User: The target is a putative pterin-4-alpha-carbinolamine dehydratase from Alteromonas mediterranea.

Target sequence: MATKLVESEIENKLEALNALITDDTPWERSGDSIKKTFTFKSFIRAFGWMSQMAIWAEKLKHHPEWFNVYNKVEVTLTTHDAGGLTELDFSLAEKMEKFK

Starting antibody Fv, numbered sequentially along each chain: VH: EVQLVESGGGLVQPGGSLRLSCAASGFTLSKYEMNWVRQAPGKGLEWVGEIDTYKGKVTTHYAESVKGRFTISRDDSKNSLYLQMNSLKTEDTAVYYCARLGVPLPFSNDPTANYNPWGQGTTVTVSS VL: DIVMTQTPLSLSVTPGQPASISCKSSQSDIFGFIASLLNWVLQKPGQSPQRLIYELSDRASGVPDRFSGSGSGTDFTLKISRVEAEDVGVYYCMQSLFGPTFGQGTKLEIK

Co-folded model of the target and the binder:
Amino acid sequence: MATKLVESEIENKLEALNALITDDTPWERSGDSIKKTFTFKSFIRAFGWMSQMAIWAEKLKHHPEWFNVYNKVEVTLTTHDAGGLTELDFSLAEKMEKFK
Amino acid sequence: EVQLVESGGGLVQPGGSLRLSCAASGFTLSKYEMNWVRQAPGKGLEWVGEIDTYKGKVTTHYAESVKGRFTISRDDSKNSLYLQMNSLKTEDTAVYYCARLGVPLPFSNDPTANYNPWGQGTTVTVSS
Amino acid sequence: DIVMTQTPLSLSVTPGQPASISCKSSQSDIFGFIASLLNWVLQKPGQSPQRLIYELSDRASGVPDRFSGSGSGTDFTLKISRVEAEDVGVYYCMQSLFGPTFGQGTKLEIK
């Protein structure tokens, strides 16, 4: 059971997460969420990545809100049961960055 | 200090039963997927099964070679993991390890989340 | 089940020389499912196993940088750039995608 993060923890984890990115698109805070749009070379690359992230979501027991159109995947991470952001949102985001 | 200690191994006849225990210290066992892995004499590692918690429910999975004969359970109040082995065969002769095989999570607030402890093992010999 | 097949099963290496261990999966890994959950485990003589590499190429804490993991498709490799005496033991690849399965192990010895 993950605990809702306080603002200083969110700031620190978001900074650490954005230090991992390899594209020019940082994760951005949006209220009780963090968001990023991933762009891939093709639909099959986007869908393949989503399928790999589904495996990570099940292993972390934490699932994204996401929307896919062709080669773009709009990701929103939040923890509904905690009413905000938790360490799980950042753990899944890290895997999303590592395996894109 | 994170530690796993197995116990309950011994000599048992084919068709017999044995119950192994694994005591965890330094972390809350129910927060993590836990595994039993065995190693027959002179052989490699073989996964036996896992126990985890998913959406408040205990889940278990087993290797085909032990399915229906072995049962993994957990006592959260004792921070202990168990392997009940029934209908034992000579092929079950092995050192049995309990282990935390989960993936490292660098963004976790739990300082033990990136540890993958194994116990020292307990020996089960199935022989007439 | 995903079967992991290691080659060689035994390796004898002069100290200071490189070593390479191959692990091949029974299933194709086009999208990196197996690779993302590929581990290497070392069991030193008389000891319990310990993780060396996780997530294909990441070294566990305290593992020297002479160890590296790589691979794609069905083929995964552990390399030791310069073998040292303390590296003796049995090396296992392990996938953890659908219930962990281990390769047969590769025994590393010093010549």
């Amino acid at each position: 059971m993950a605990t809702k993060l306080v603002e200083s923890e969110i700031e620190n984890k978001l900074e650490a997460l954005n230090a991992l990115i390899t594209d020019d698109t940082p994760w951005e805070r949006s209220g009780d969420s963090i968001k990023k749009t991933f762009t891939f070379k093709s639909f099959i690359r986007a869908f393949g990545w989503m399928s790999q992230m589904a495996i990570w979501a099940e292993k972390l027991k934490h699932h994204p809100e996401w929307f896919n159109v062709y080669n773009k995947v709009e990701v929103t991470l939040t923890t509904h049961d905690a009413g905000g952001l938790t360490e799980l949102d950042f753990s899944l985001a890290e895997k999303m960055e590592k395996f894109k | 200090e994170v530690q796993l200690v197995e116990s309950g191994g011994g000599l048992v006849q084919p068709g017999g039963s044995l119950r192994l225990s694994c005591a965890a210290s330094g972390f809350t066992l129910s927060k993590y997927e836990m595994n039993w892995v065995r190693q027959a004499p002179g052989k490699g590692l073989e996964w036996v099964g896992e126990i985890d918690t998913y959406k408040g429910k205990v889940t278990t999975h087993y290797a085909e070679s032990v399915k229906g004969r072995f049962t993994i359970s957990r006592d959260d109040s004792k921070n202990s993991l168990y392997l009940q082995m029934n209908s034992l065969k000579t092929e079950d002769t092995a050192v049995y390890y309990c282990a935390r095989l989960g993936v490292p999570l660098p963004f976790s607030n739990d300082p033990t989340a990136n540890y993958n402890p194994w116990g020292q093992g307990t020996t089960v010999t199935v022989s007439s | 089940d995903i079967v992991m097949t290691q080659t060689p099963l035994s390796l004898s290496v002069t100290p200071g020389q490189p070593a390479s261990i191959s692990c091949k999966s029974s299933q194709s890994d086009i999208f990196g499912f197996i690779a993302s959950l590929l581990n290497w485990v070392l069991q030193k003589p008389g000891q319990s196993p310990q993780r060396l590499i996780y997530e294909l190429s990441d070294r566990a804490s305290g593992v020297p940088d002479r160890f590296s993991g790589s691979g794609s498709g069905t083929d995964f490799t552990l390399k030791i750039s310069r073998v040292e005496a303390e590296d003796v033991g049995v090396y296992y690849c392990m996938q953890s995608l659908f219930g962990p399965t281990f390769g047969q192990g590769t025994k590393l010895e010093i010549k």

All structures and binding outcomes here are predictions, not measurements.

Do heavy Pro104Glu and light Leu37Phe improve binding to the target?

Reply: Yes, predicted binding improves, and this variant becomes the running best. Heavy Pro104 only grazes target Lys95, whereas glutamate makes a backbone hydrogen bond to it. Light Phe37 keeps leucine's contacts with target Trp56 and Lys59, and its larger ring also reaches Ile55. Either change could be responsible.

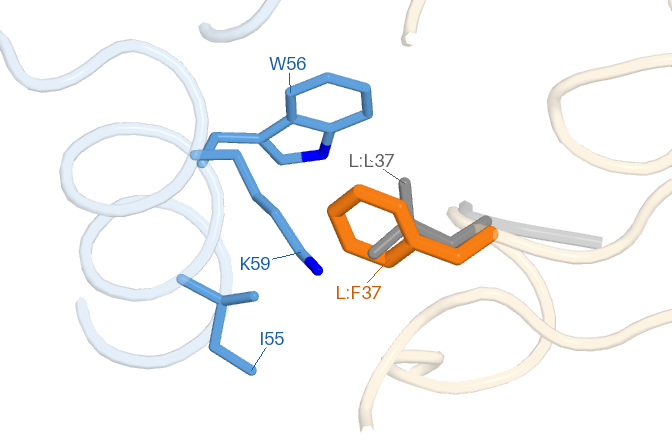
Light Leu37Phe, with the old side chain gray, the new one orange, and target Ile55, Trp56 and Lys59 blue. Only one of the repeated predictions is pictured each time, with dashes for its possible hydrogen bonds; the text follows the consensus of the predictions, so the two can differ.

User: Does the variant with light Phe31Glu and Glu55Trp lose affinity?

Reply: Yes, much predicted affinity is lost. Light 31 leaves target Gly48, and light 55 still lies against target Trp56 and Phe99 but gives up salt bridges to Lys95 and Lys98. Those lysines probably favor an acidic partner, though both changes may contribute.

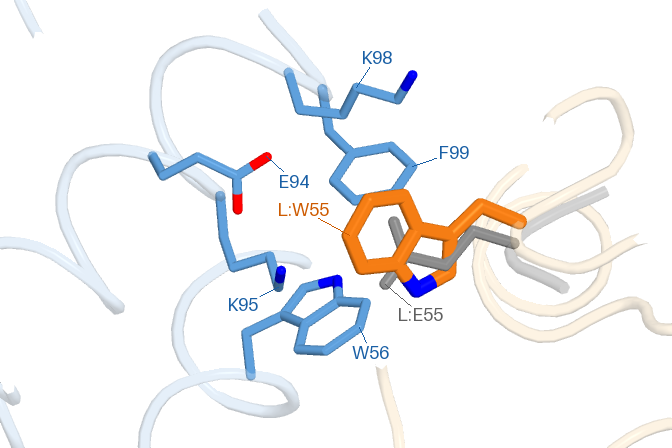
Light Glu55Trp beside target Trp56, Lys95, Lys98 and Phe99.

User: Do heavy Asp52Tyr, heavy Asn109Phe and light Phe33Leu undermine the running best?

Reply: Yes, they severely undermine modelled binding. Heavy 52 loses its salt bridge to target Lys61, heavy 109 trades hydrogen bonds to target Glu9 and Lys13 for packing against Thr3 and Leu5, and light 33 loses target Ser51. Nonpolar contact seems a poor replacement for the polar bonds.

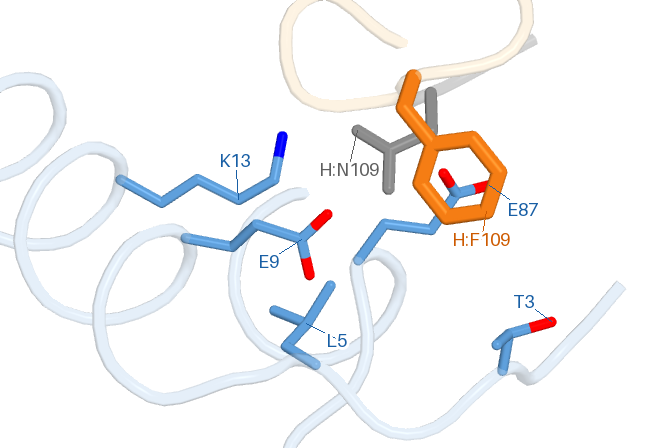
Heavy Asn109Phe with target Thr3, Leu5, Glu9, Lys13 and Glu87.

User: What does heavy Glu104Pro do to binding?

Reply: Nothing notable; predicted binding holds steady. Restoring proline removes the backbone hydrogen bond to target Lys95, so that bond appears dispensable. The running best keeps glutamate.

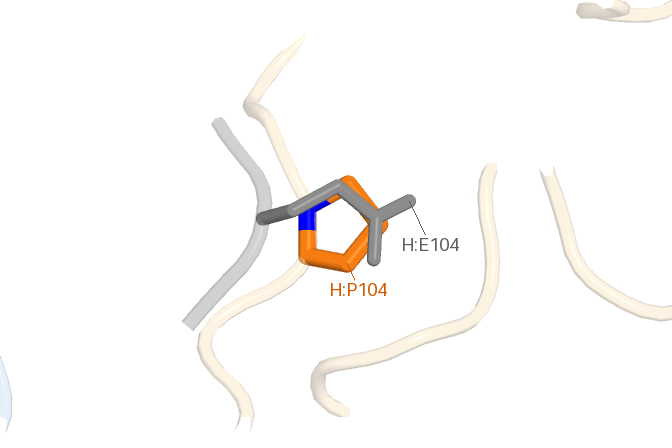
Heavy Glu104Pro, with no target residue near enough to draw.

User: Do heavy Thr53Asp and Phe107Tyr tend to improve or spoil binding?

Reply: They are expected to spoil it badly. Heavy 53 keeps its backbone bond to target Lys61. Heavy Phe107 nestles among target Lys13, Ala16, Leu17, Leu20, Phe90 and Glu94, while tyrosine hydrogen-bonds to the Leu17 backbone and retains only the packing against Phe90 and Glu94. A hydroxyl probably suits this largely nonpolar pocket poorly.

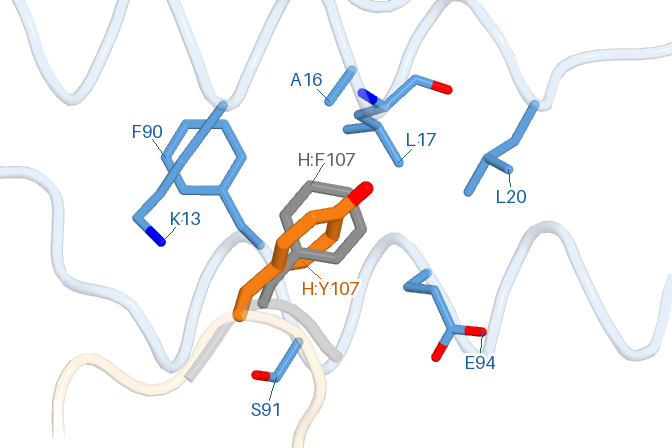
Heavy Phe107Tyr among target Lys13, Ala16, Leu17, Leu20, Phe90 and Glu94.

User: Do heavy Tyr54Asp and light Phe37Leu improve binding?

Reply: No, the prediction is roughly neutral. Heavy 54 loses its hydrogen bond to target Glu58 but still touches Lys61, and light 37 lets go of target Ile55. Neither lost contact looks essential, which leaves the source of the first variant's gain unresolved.

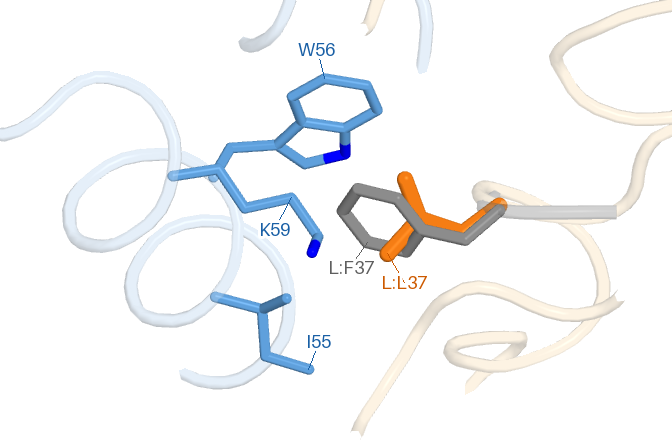
Light Phe37Leu beside target Ile55, Trp56 and Lys59.

User: Does the variant with heavy Asp52Gln and Phe107Ile lose affinity?

Reply: Yes, computed affinity falls sharply. The antibody cannot be placed reliably, so its new contacts are unknown. Glutamine lacks the charge that pairs with target Lys61, and isoleucine may fill the pocket by target Phe90 less well than a flat ring.

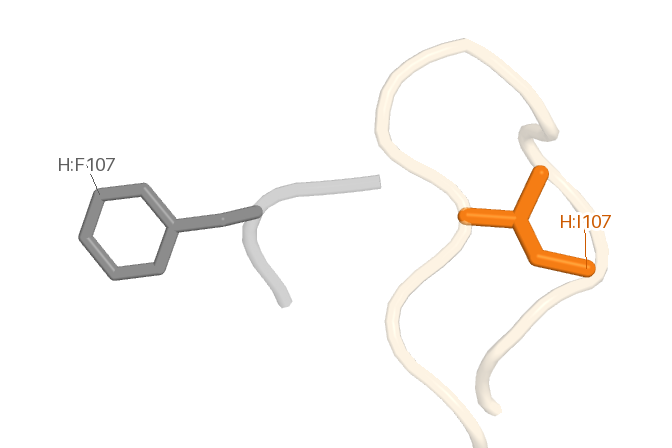
Heavy Phe107Ile, with the old binder laid onto the new pose and no target residue near enough to draw.

User: Do heavy Tyr54Asp and light Phe33Val undermine the running best?

Reply: No, predicted binding keeps pace. Heavy Asp54 puts a like charge near target Glu58, where tyrosine makes a hydrogen bond, yet stays against Lys61. The smaller light Val33 loses target Ser51 but holds Gln52 and Ile55. Neither position seems to need a ring.

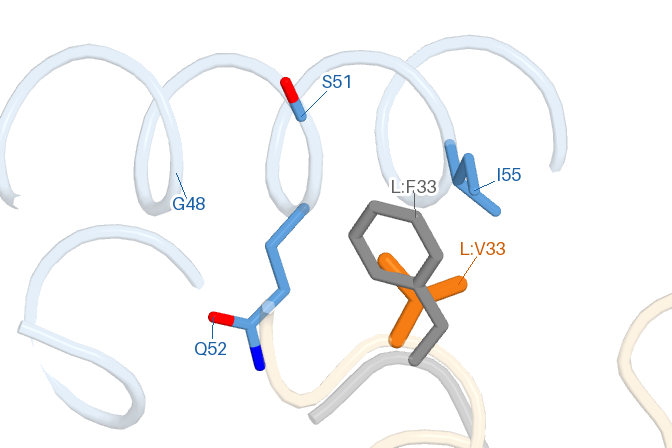
Light Phe33Val with target Gly48, Ser51, Gln52 and Ile55.

User: What do heavy Asp52Tyr and light Phe37Leu do to binding?

Reply: They weaken predicted binding. Heavy 52 trades its salt bridge with target Lys61 for simple packing, and heavy Thr53 and Tyr54 lose their hydrogen bonds, although heavy Glu33 now pairs with that lysine. Light 37 again loses target Ile55. Since that loss is tolerated alongside heavy Tyr54Asp, heavy 52 is the likelier cause.

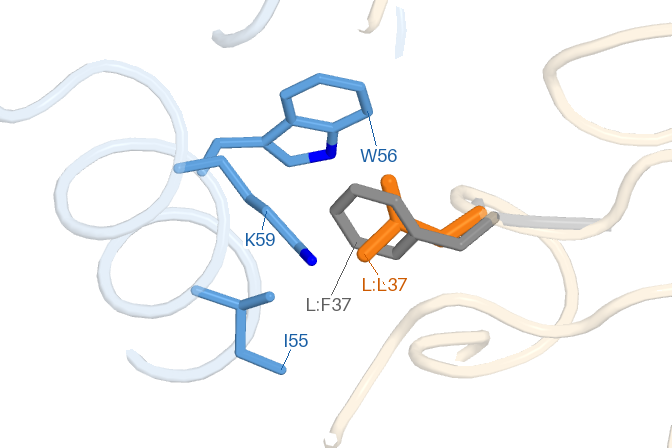
Light Phe37Leu near target Ile55, Trp56 and Lys59.

User: Do heavy Pro106Arg, light Ser36His and light Leu97Glu tend to improve or spoil binding?

Reply: They seem to do neither in the predictions. Heavy 106 swaps packing against target Glu94 for a backbone bond to it and reaches Leu20. Light 36 shifts its hydrogen bond from target Gln52 to Trp56, while light 97 keeps target Ile55 and its backbone bond to Lys59. These may be even trades.

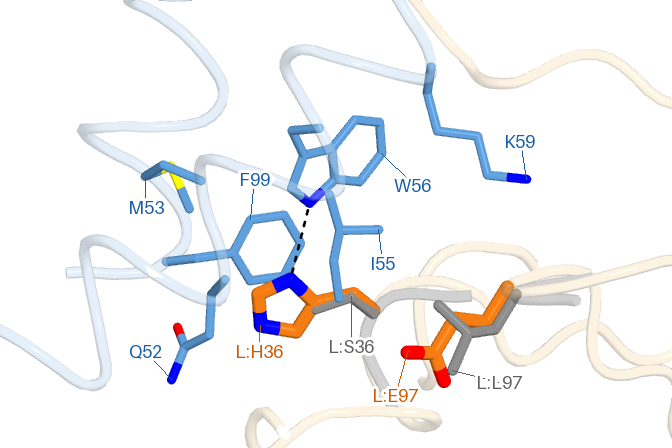
Light Ser36His and Leu97Glu with target Gln52, Ile55, Trp56, Lys59 and Phe99.

User: Does light Ser36Ile improve binding?

Reply: Yes, predicted binding improves slightly, making this the running best. Isoleucine packs against target Gln52 instead of hydrogen-bonding to it, and light Phe31 gains a backbone bond there. A nonpolar side chain may sit comfortably against target Trp56 and Phe99, which both residues touch.

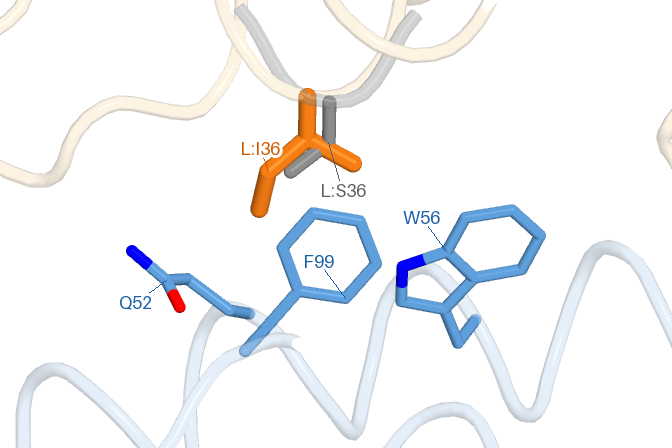
Light Ser36Ile beside target Gln52, Trp56 and Phe99.

User: Does the variant with light Ala35Ser, Ile36Ser and Gly99His lose affinity?

Reply: No, it gains predicted affinity and becomes the running best. The restored light Ser36 now hydrogen-bonds to both target Gln52 and Trp56, where isoleucine only packs, and the backbone bond to Gln52 moves from light Phe31 to light Gly32. Light 35 and 99 have no stable target contact before or after, so any effect of theirs is presumably indirect.

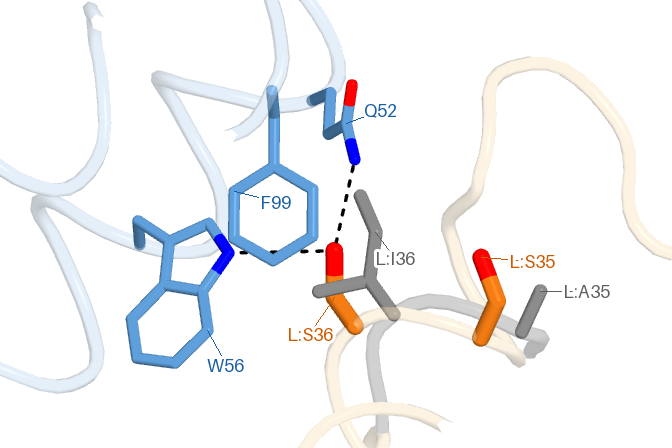
Light Ile36Ser and Ala35Ser with target Gln52, Trp56 and Phe99.

User: Do heavy Val103Pro, heavy Thr112Ser and light Pro100Ile undermine the running best?

Reply: No, modelled binding keeps pace. Heavy Pro103, compact and nonpolar like valine, preserves the contact with target Trp56. The other two positions make no lasting contact in either form.

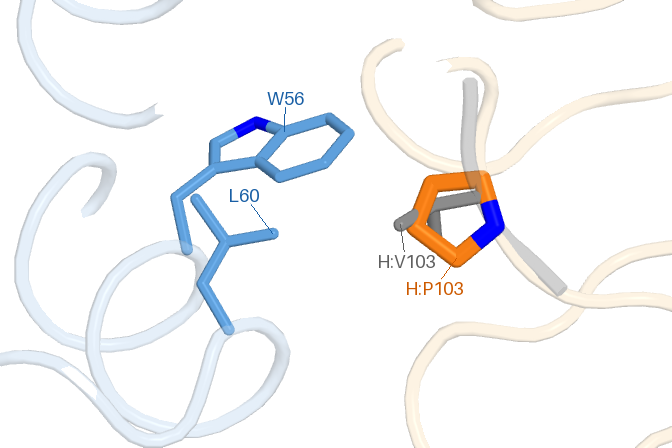
Heavy Val103Pro beside target Trp56 and Leu60.

User: What do light Ser36Met and Phe37Leu do to binding?

Reply: Nothing notable; computed binding holds steady. Light Met36 gives up serine's hydrogen bonds but lies along target Gln52, Ile55, Trp56 and Phe99. That broader packing may compensate, covering Ile55 just as light Leu37 releases it.

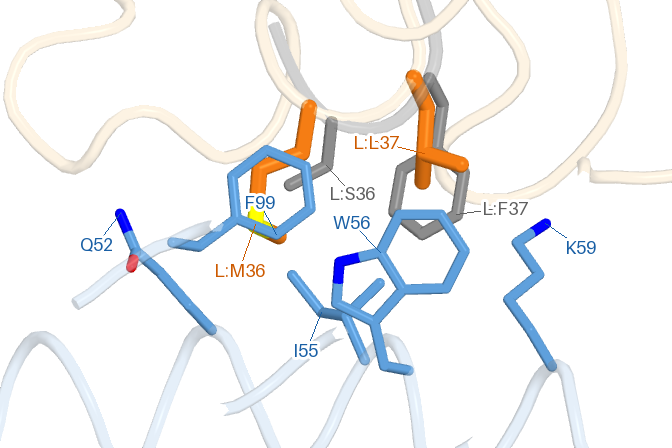
Light Ser36Met and Phe37Leu with target Gln52, Ile55, Trp56, Lys59 and Phe99.

User: Does heavy Pro106Lys tend to improve or spoil binding?

Reply: It is predicted to spoil it slightly. Both residues rest against target Glu94, and lysine forms no salt bridge despite its opposite charge. The contacts do not explain the dip.

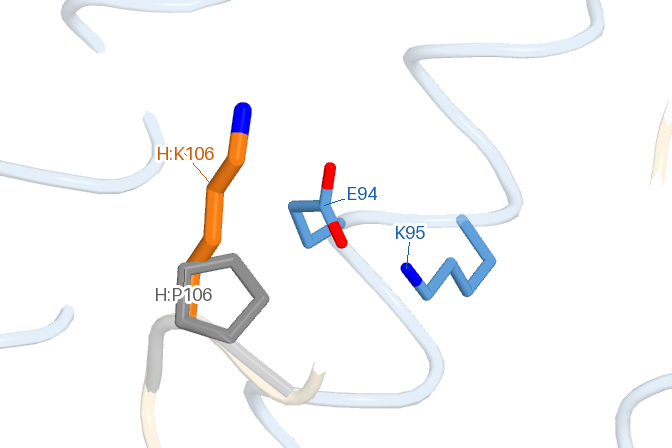
Heavy Pro106Lys beside target Glu94 and Lys95.

User: Do light Phe33Met, Ser96Glu and Phe98Trp improve binding?

Reply: No, the expected effect is roughly neutral. Light 33 keeps target Ile55 but loses Ser51 and Gln52. Light 96 retains its backbone bond to target Lys59, which plausibly depends little on the side chain, and light 98 still only brushes that lysine.

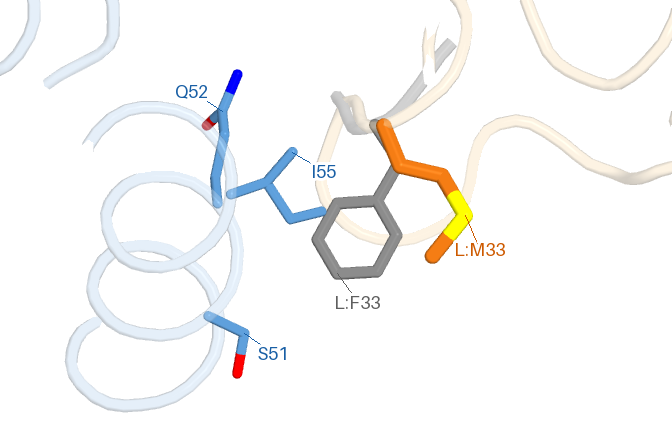
Light Phe33Met with target Ser51, Gln52 and Ile55.

User: Does the light Ser35Ala variant lose affinity?

Reply: Yes, predicted affinity is lost. Neither residue holds a contact with the target, but with alanine, light Gly32 loses its backbone bond to target Gln52, and light Ser36 loses its hydrogen bond and packing with target Trp56. The serine hydroxyl probably helps shape the loop that presents these neighbors.

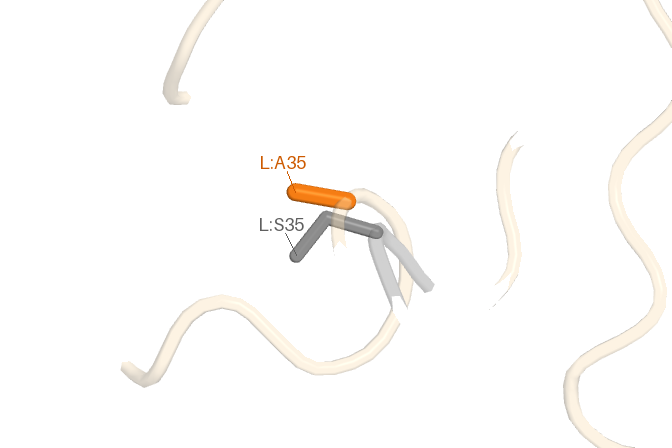
Light Ser35Ala, with no target residue near enough to draw.

User: Do heavy Val103Ile and Asn109Glu undermine the running best?

Reply: Yes, they undermine predicted binding. Heavy 103 extends from target Trp56 to Lys59 and Leu60. Heavy 109 replaces hydrogen bonds to target Glu9 and Lys13 with a salt bridge to Lys13, but brings its charge close to Glu9 and Glu87. Repulsion may outweigh the new pairing, though crowding at heavy 103 is also possible.

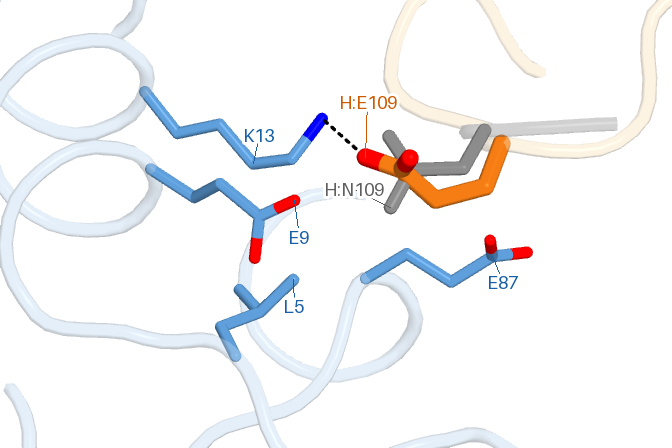
Heavy Asn109Glu among target Leu5, Glu9, Lys13 and Glu87.

User: What do heavy Val103His and Asp110Tyr do to binding?

Reply: They greatly weaken predicted binding, and the pose is too uncertain to read contacts from. In the running best, heavy Val103 rests on target Trp56 and heavy Asp110 only skims target Glu87. The larger, more polar histidine may fit badly, or tyrosine may disturb the loop.

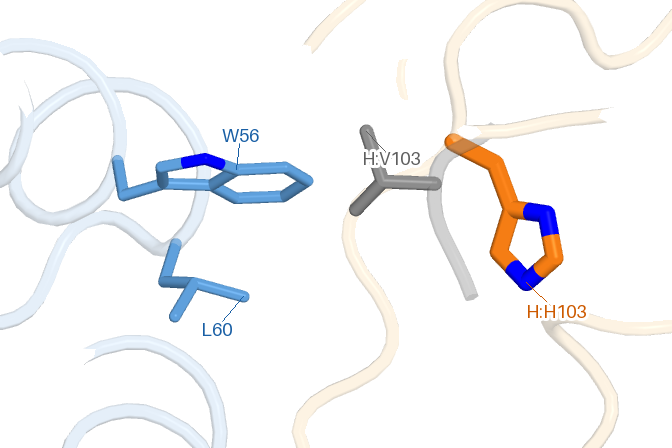
Heavy Val103His with target Trp56 and Leu60.

User: Which design is best overall?

Reply: It is the one carrying heavy Pro104Glu and light Ala35Ser, Leu37Phe and Gly99His. Its predicted binding is far better than the starting antibody's, and its interface is modelled with confidence.

Final sequence: VH: EVQLVESGGGLVQPGGSLRLSCAASGFTLSKYEMNWVRQAPGKGLEWVGEIDTYKGKVTTHYAESVKGRFTISRDDSKNSLYLQMNSLKTEDTAVYYCARLGVELPFSNDPTANYNPWGQGTTVTVSS VL: DIVMTQTPLSLSVTPGQPASISCKSSQSDIFGFISSFLNWVLQKPGQSPQRLIYELSDRASGVPDRFSGSGSGTDFTLKISRVEAEDVGVYYCMQSLFHPTFGQGTKLEIK

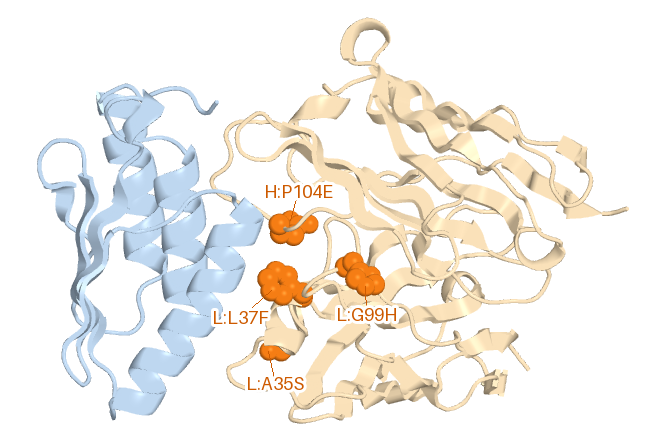
The final complex, with the target pale blue, the binder pale orange, and side chains that differ from the start as orange spheres.

User: What does this target want from a binder?

Reply: The predictions favor phenylalanine at heavy 107 for the pocket around target Leu17, Leu20 and Phe90. They favor acids facing lysines: heavy Asp52 at target Lys61, and light Glu55 at target Lys95 and Lys98. Neutral, polar asparagine at heavy 109 appears to suit the mixed charges of target Glu9, Lys13 and Glu87. All these preferences are inferred from variants with several changes.

Around target Trp56, the predictions favor a compact nonpolar residue at heavy 103, a hydrophobic one at light 37, and serine at light 35, apparently to support the loop. Light 33 and 36 and heavy 54 and 104 are more forgiving. The predictions argue against removing those salt-bridging acids, adding a hydroxyl or losing the ring at heavy 107, and placing a bulky or acidic side chain at heavy 109.